Researcher: The target is a CSD domain-containing protein from Rubrivirga: MIKGTITQFDARRGTGFVRHHRGDHGIPFSLRHAADHDLAHGDAVEFTVRGGKAGVAAHGVRRVRATS

The starting nanobody, numbered sequentially along its chain, is: EVQLVESGGGLVQPGGSLRLSCAASGFTISNSAMSWVRQAPGKGLEWVSYIIVSINLINYADSVKGRFTISRDNSKNTLYLQMNSLRAEDTASYYCAREPSDIGGGRVWGQGTLVTVSS

Backbone model:
């Protein structure tokens, strides 16, 4: 799992972008492929990256739980 | 002007190798996600590989894993695809693409380079 932050989120479309915490740009994601559905701009998340004919996207997006 | 130009395609025998290049201009690949996508004659697009250059995150389609390698040279602003152990089913036009991002524009495609794997 890769860690990052939601940098844009459109609740009406159920789509947004996530940025790896060491990265310099966000990649797209959709709630159709997310593990959590109550996501918002600024959330710290975990995700995987997949390729497809529609492009590169984040999958399995879920909020990072605090452990301490 | 944002532009991608593929090269390196050609005719190759099964089991052979080719190295494709994708020269980028008008943007810097080092802060982009880049892809290779192919289209066999009469078929739809098939994703081949991606790289998220800034974090060096790479993945491949199952059909090419172990045979194809994506790489880049940031100083030449160029993306590569090394294709080994080529098969007839790898015959396609190969396109590189810059993927959409929250800080960049929409998807940009090259014009493609034809790879034919035949005896």
């Amino acid at each position: 799992m890769i860690k990052g932050t939601i940098t844009q989120f459109d609740a009406r479309r159920g789509t947004g972008f996530v940025r790896h915490h060491r990265g310099d740009h966000g990649i797209p994601f959709s709630l159709r492929h997310a593990a959590d559905h109550d996501l918002a701009h600024g959330d710290a998340v975990e995700f995987t990256v997949r390729g497809g004919k529609a492009g590169v996207a984040a999958h399995g997006v879920r909020r990072v739980r605090a452990t301490s | 002007e944002v532009q991608l130009v593929e090269s390196g395609g050609g005719l190759v025998q099964p089991g052979g190798s080719l190295r494709l290049s994708c020269a980028a201009s008008g943007f810097t690949i080092s802060n982009s996600a880049m892809s290779w996508v192919r289209q066999a004659p009469g078929k739809g697009l098939e994703w081949v590989s991606y790289i998220i250059v800034s974090i060096n995150l790479i993945n491949y389609a199952d059909s090419v894993k172990g045979r194809f390698t994506i790489s880049r040279d940031n100083s030449k602003n160029t993306l590569y695809l090394q294709m080994n152990s080529l098969r007839a089913e790898d015959t396609a036009s190969y396109y590189c693409a810059r993927e959409p991002s929250d800080i960049g524009g929409g998807r940009v495609w090259g014009q493609g380079t034809l790879v034919t794997v035949s005896s």

Modeller: The structures are computed, so every binding effect is a prediction, not a measurement.

Researcher: Determine whether predicted binding rises with Asn31Gly and Asp102Gly.

Modeller: No, it falls. In the parent sequence, CDR1's Asn31 makes a backbone hydrogen bond to target His25, while CDR3's Asp102 bonds to target Thr7 and Gly26 and forms a salt bridge with Arg19. The mutant has no reliable placement, so neither edit can be singled out.

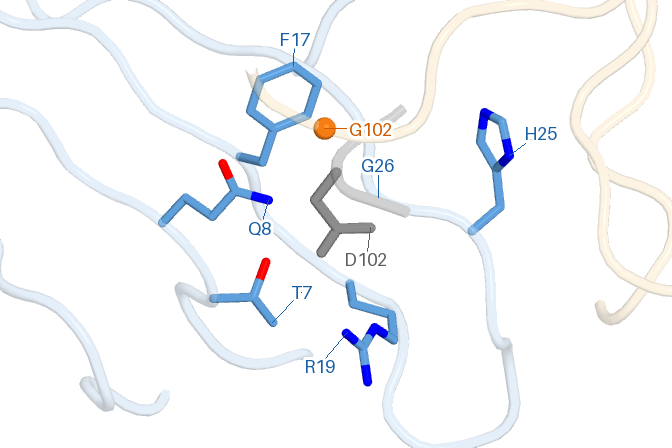
Asp102Gly near target Thr7, Arg19 and Gly26, with the old side chain gray, the new residue orange and target residues blue. Throughout, dashed lines are the polar contacts of just the one model drawn; a bond that most other predictions lack is treated as absent in the text.

Researcher: Do Ile52Phe and Glu99Asp do anything to predicted binding?

Modeller: Not really, together they're neutral. In CDR2, Phe52 keeps target Ile27 but trades Val49 for His25. In CDR3, Asp99 adds a hydrogen bond to the target's Val56 backbone. Their effects may cancel, and the parent sequence stays.

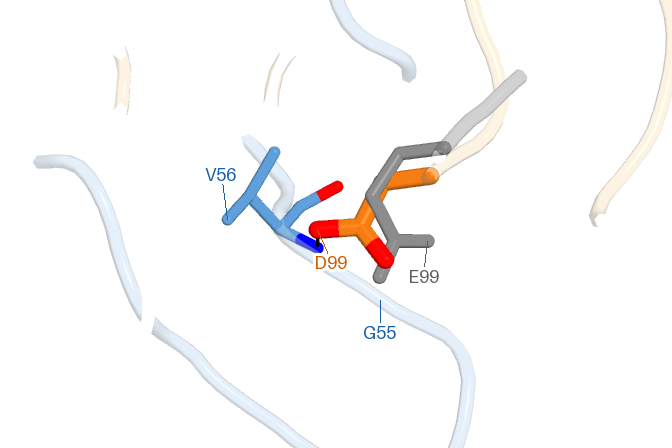
Glu99Asp beside target Gly55 and Val56.

Researcher: Are Ser101Arg and Arg107Val bad news for predicted binding?

Modeller: Yes, it suffers badly. In the parent's CDR3, Ser101 rests against target His25 and Arg107 bonds to the target's Lys53 backbone. Arginine may crowd the first site, and valine's side chain cannot hydrogen-bond, but the mutant's placement is too uncertain to tell.

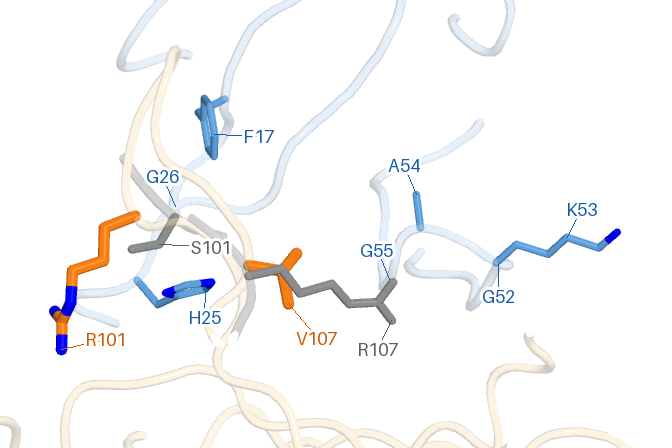
Ser101Arg and Arg107Val near target His25 and Lys53.

Researcher: Weaker or stronger in the model: the binder with Ser32Thr and Ser35Val?

Modeller: Neither, so the parent sequence stays. Both CDR1 positions are peripheral: residue 32 grazes target His25 either way, and Val35 only brushes target Val56.

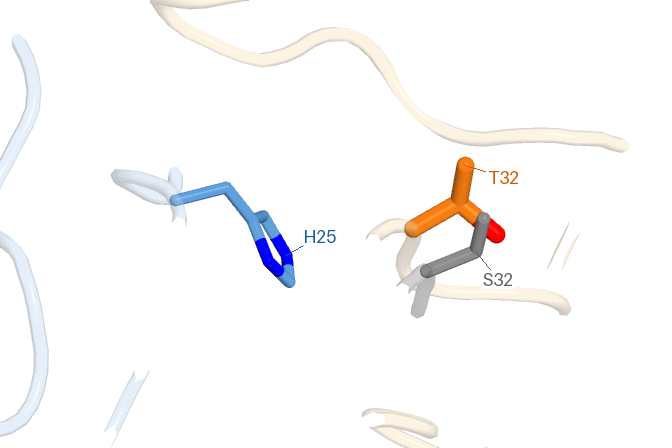
Ser32Thr beside target His25.

Researcher: Does predicted binding rise with Glu99Asp alone?

Modeller: Yes, it rises, and this becomes the parent sequence. Aspartate keeps the contacts with target Gly55 and Val56 and adds the bond to Val56's backbone, probably because the shorter side chain positions its carboxylate better. Binder Leu45 and Arg107 also settle against target Lys53 and Ala54, respectively. This suggests Ile52Phe offsets the benefit in the earlier pair.

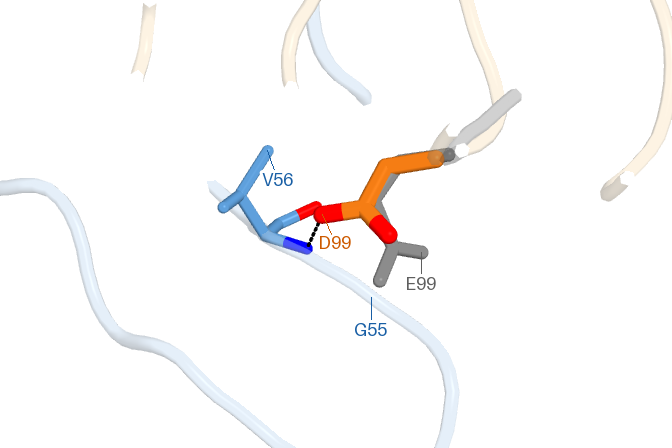
Glu99Asp with target Gly55 and Val56.

Researcher: Does Asp102Gly by itself change predicted binding at all?

Modeller: Yes, it weakens it. Asp102 lies against target Phe17 and bonds to Thr7 and Gly26, whereas glycine keeps none of this and makes only a backbone bond to Gln8. Binder Asn31 and Ile103 also lose target His25, so the aspartate may steady its surroundings.

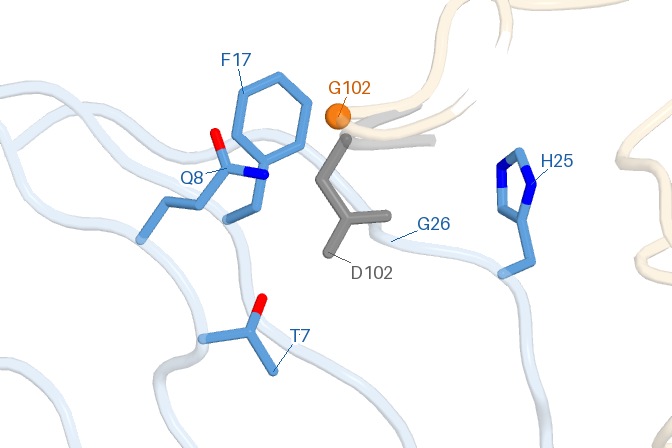
Asp102Gly near target Thr7, Gln8, Phe17 and Gly26.

Researcher: Are Ala33Phe and Gly104Glu bad news in the model?

Modeller: No, good news: predicted binding rises, and both enter the parent sequence. CDR1's Ala33 hardly reaches the target, but phenylalanine spreads across its His25, Gly26, Ile27 and Val56. CDR3's Glu104 adds contact with target His25, although binder Ile52 loses its packing. The ring plausibly fills spare space, but the edits share the credit.

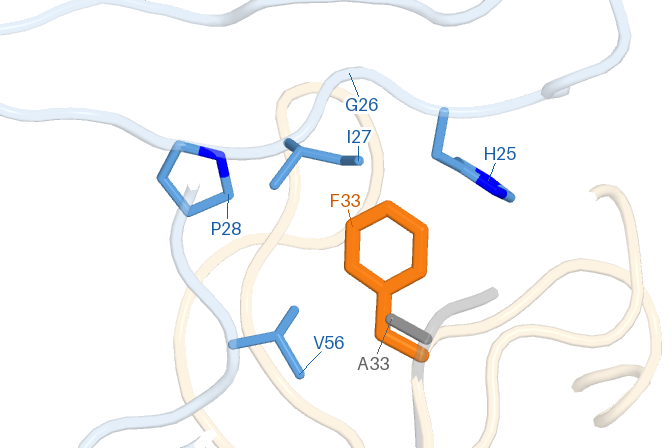
Ala33Phe among target His25, Gly26, Ile27 and Val56.

Researcher: Weaker or stronger as predicted: Tyr50Phe with Asp99Glu?

Modeller: Weaker. In CDR2, Phe50 still covers target Val49, Arg50, Gly51 and Val56, but lacks the hydroxyl for bonding to Val49's backbone. Glu99 loses the bond to Val56's backbone. Packing alone seems not to be enough.

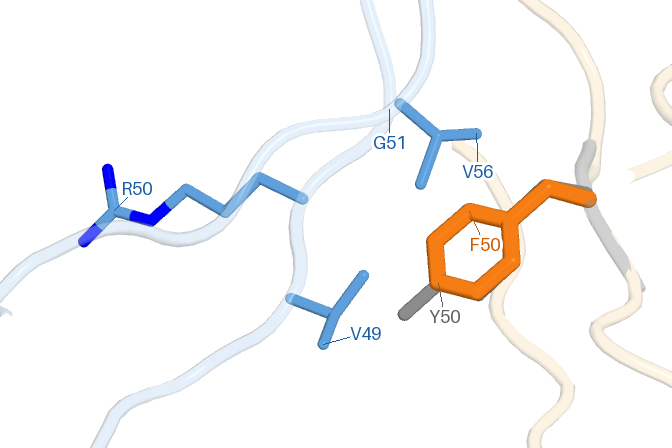
Tyr50Phe against target Val49, Arg50, Gly51 and Val56.

Researcher: Determine whether predicted binding rises with Ser54Thr and Asp102Tyr.

Modeller: No, it falls. CDR2's residue 54 only skims the target either way. Tyr102 keeps the backbone pairing with target Gly26, but loses the additional bond there and the Arg19 salt bridge modelled in this parent. That makes it the likelier cause.

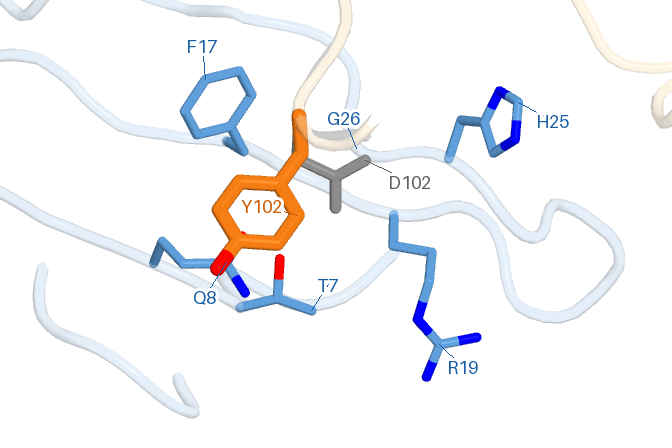
Asp102Tyr near target Phe17, Arg19 and Gly26.

Researcher: Do Tyr50Lys and Asp99Ser do anything to predicted binding?

Modeller: Yes, they weaken it greatly, leaving no dependable placement. The parent's Tyr50 and Asp99 bond to the target's backbone at Val49 and Val56. Lysine probably replaces the broad ring poorly, especially near positively charged target Arg50, and serine may be too short.

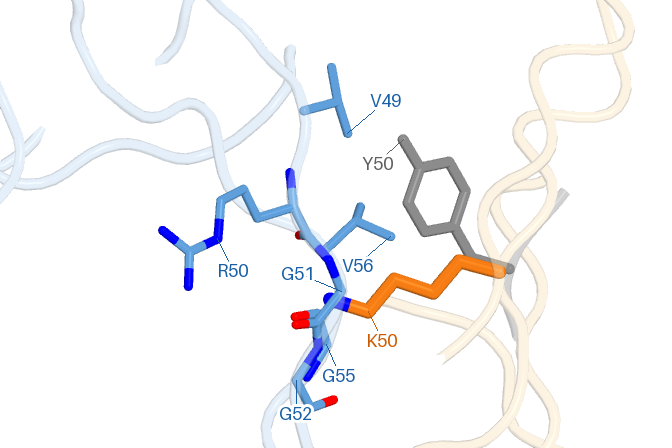
Tyr50Lys laid onto the parent's pose, near target Val49, Arg50 and Val56.

Researcher: Are Ile55Phe and Asp102Val bad news for predicted binding?

Modeller: Yes, very. CDR2's Phe55 keeps target His20 but swaps Arg22 for Ile27. Val102 still fits against target Phe17 and pairs with Gly26 through its backbone, but loses the other Gly26 bond and the Arg19 salt bridge. Either edit could contribute.

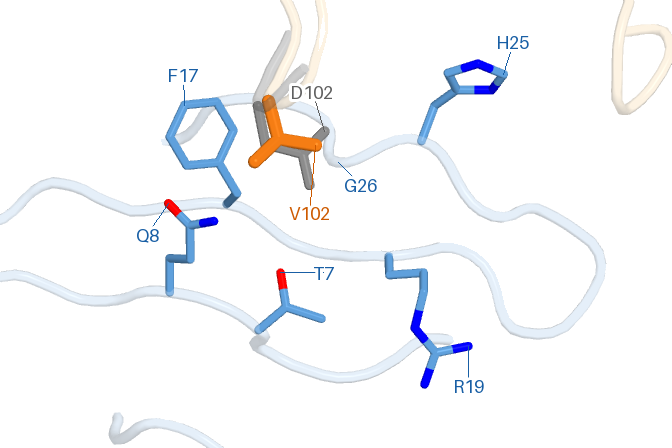
Asp102Val near target Phe17, Arg19 and Gly26.

Researcher: Weaker or stronger in the model: the binder with Ser54Arg and Arg107Lys?

Modeller: Stronger, and both join the parent sequence. Arg54 rests on target Gly23, which serine only grazes. Lys107 preserves arginine's bond to the target's Lys53 backbone and its contact with Ala54. Binder Ile52 also regains target Ile27 and Val49. Fuller CDR2 packing may explain the gain, though neither edit is isolated.

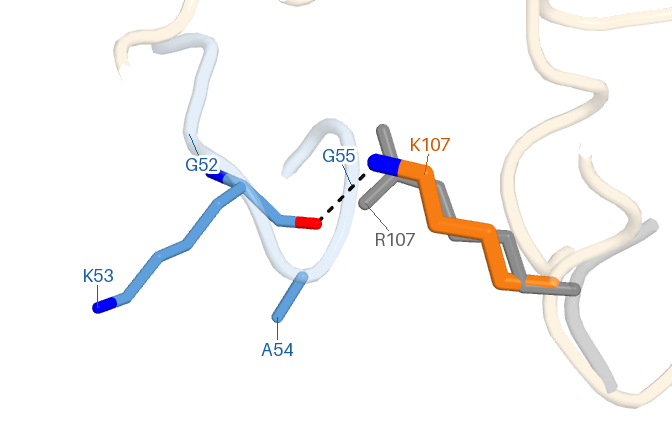
Arg107Lys beside target Lys53 and Ala54.

Researcher: Does predicted binding rise with Asp102Gln?

Modeller: No, it falls. Glutamine gains hydrogen bonds to target Thr7 and Gln8 but keeps only the backbone pairing of the bonds to Gly26. New bonds apparently don't make up for a short, charged side chain.

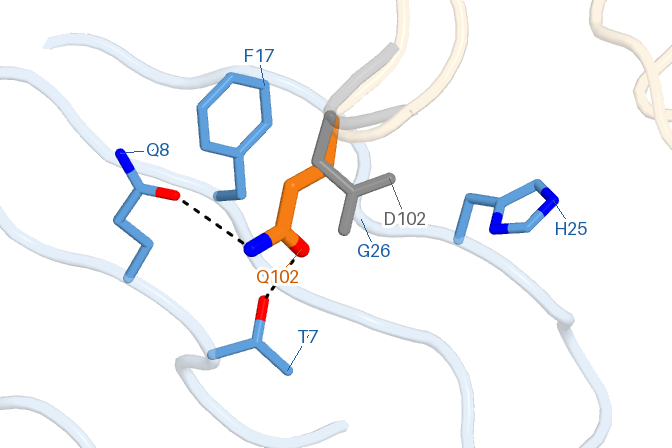
Asp102Gln near target Thr7, Gln8 and Gly26.

Researcher: Do Asp99Tyr and Ile103Val affect predicted binding at all?

Modeller: Yes, they weaken it sharply. Tyr99 bonds to the target's backbone at Gly52 instead of Val56, and binder Tyr50 loses contact with target Arg50. CDR3's Val103 touches target His25 as isoleucine does, so the bulky tyrosine is the likelier cause.

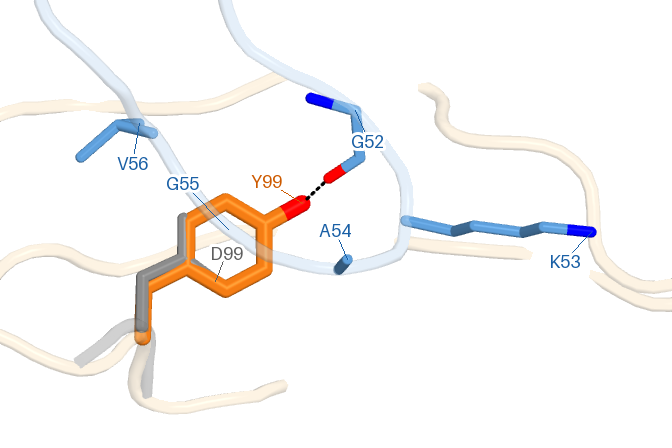
Asp99Tyr near target Gly52, Gly55 and Val56.

Researcher: Are Phe33His and Asp99Glu bad news for predicted binding?

Modeller: Yes, it suffers heavily. His33 gains a bond to the target's His25 backbone but loses Gly26 and Val56. Glu99 again lacks the Val56 bond, and binder Ile52 loses target Ile27 and Val49. This partly greasy patch may suit phenylalanine better than a polar ring, though Glu99 probably shares the blame.

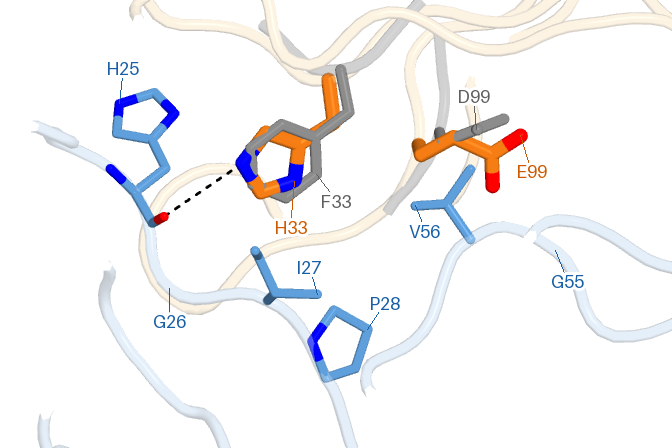
Phe33His and Asp99Glu near target His25, Ile27 and Val56.

Researcher: Weaker or stronger as predicted: the binder with Asp102Thr?

Modeller: Much weaker. Threonine keeps aspartate's contacts with target Phe17 and Gly26, including the hydrogen bonds, while binder Ile52 and Arg54 lose some packing and Arg54 gains a salt bridge to target Asp24. The contacts don't explain so large a drop. Losing the negative charge may matter.

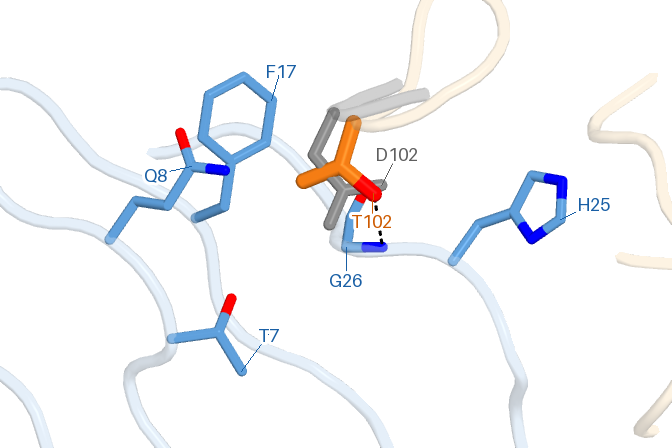
Asp102Thr near target Phe17 and Gly26.

Researcher: Which design is best overall?

Modeller: The one carrying Ala33Phe, Ser54Arg, Glu99Asp, Gly104Glu and Arg107Lys. It is predicted to bind far better than the start, with a confidently modelled interface: EVQLVESGGGLVQPGGSLRLSCAASGFTISNSFMSWVRQAPGKGLEWVSYIIVRINLINYADSVKGRFTISRDNSKNTLYLQMNSLRAEDTASYYCARDPSDIEGGKVWGQGTLVTVSS

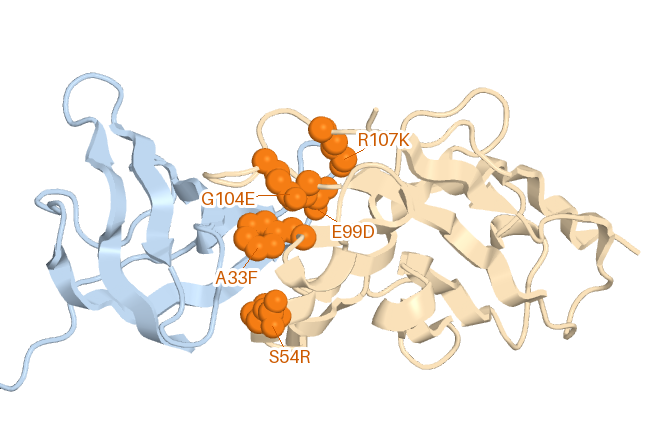
The final complex, with the target pale blue, the binder pale orange and side chains that differ from the start as orange spheres.

Researcher: What does this target want from a binder?

Modeller: The predictions favor short acidic side chains at binder positions 99 and 102, where Asp99 reaches the target's Val56 backbone and Asp102 sits against its Phe17 and Gly26. These have the clearest support, from single edits.

Paired edits suggest a nonpolar aromatic ring at 33, over target His25 to Ile27 and Val56, and tyrosine at 50, supplying both a ring and a bond to target Val49. They also support keeping isoleucine at 52 and 55, a small residue at 101, and a long basic side chain at 107 to reach the target's Lys53 backbone. Arg54 and Glu104 come with predicted gains, but their individual worth is unknown.

The predictions argue against lengthening residue 99, neutralizing residue 102, or giving up either aromatic residue's packing. An extra hydrogen bond elsewhere does not reliably repay those losses.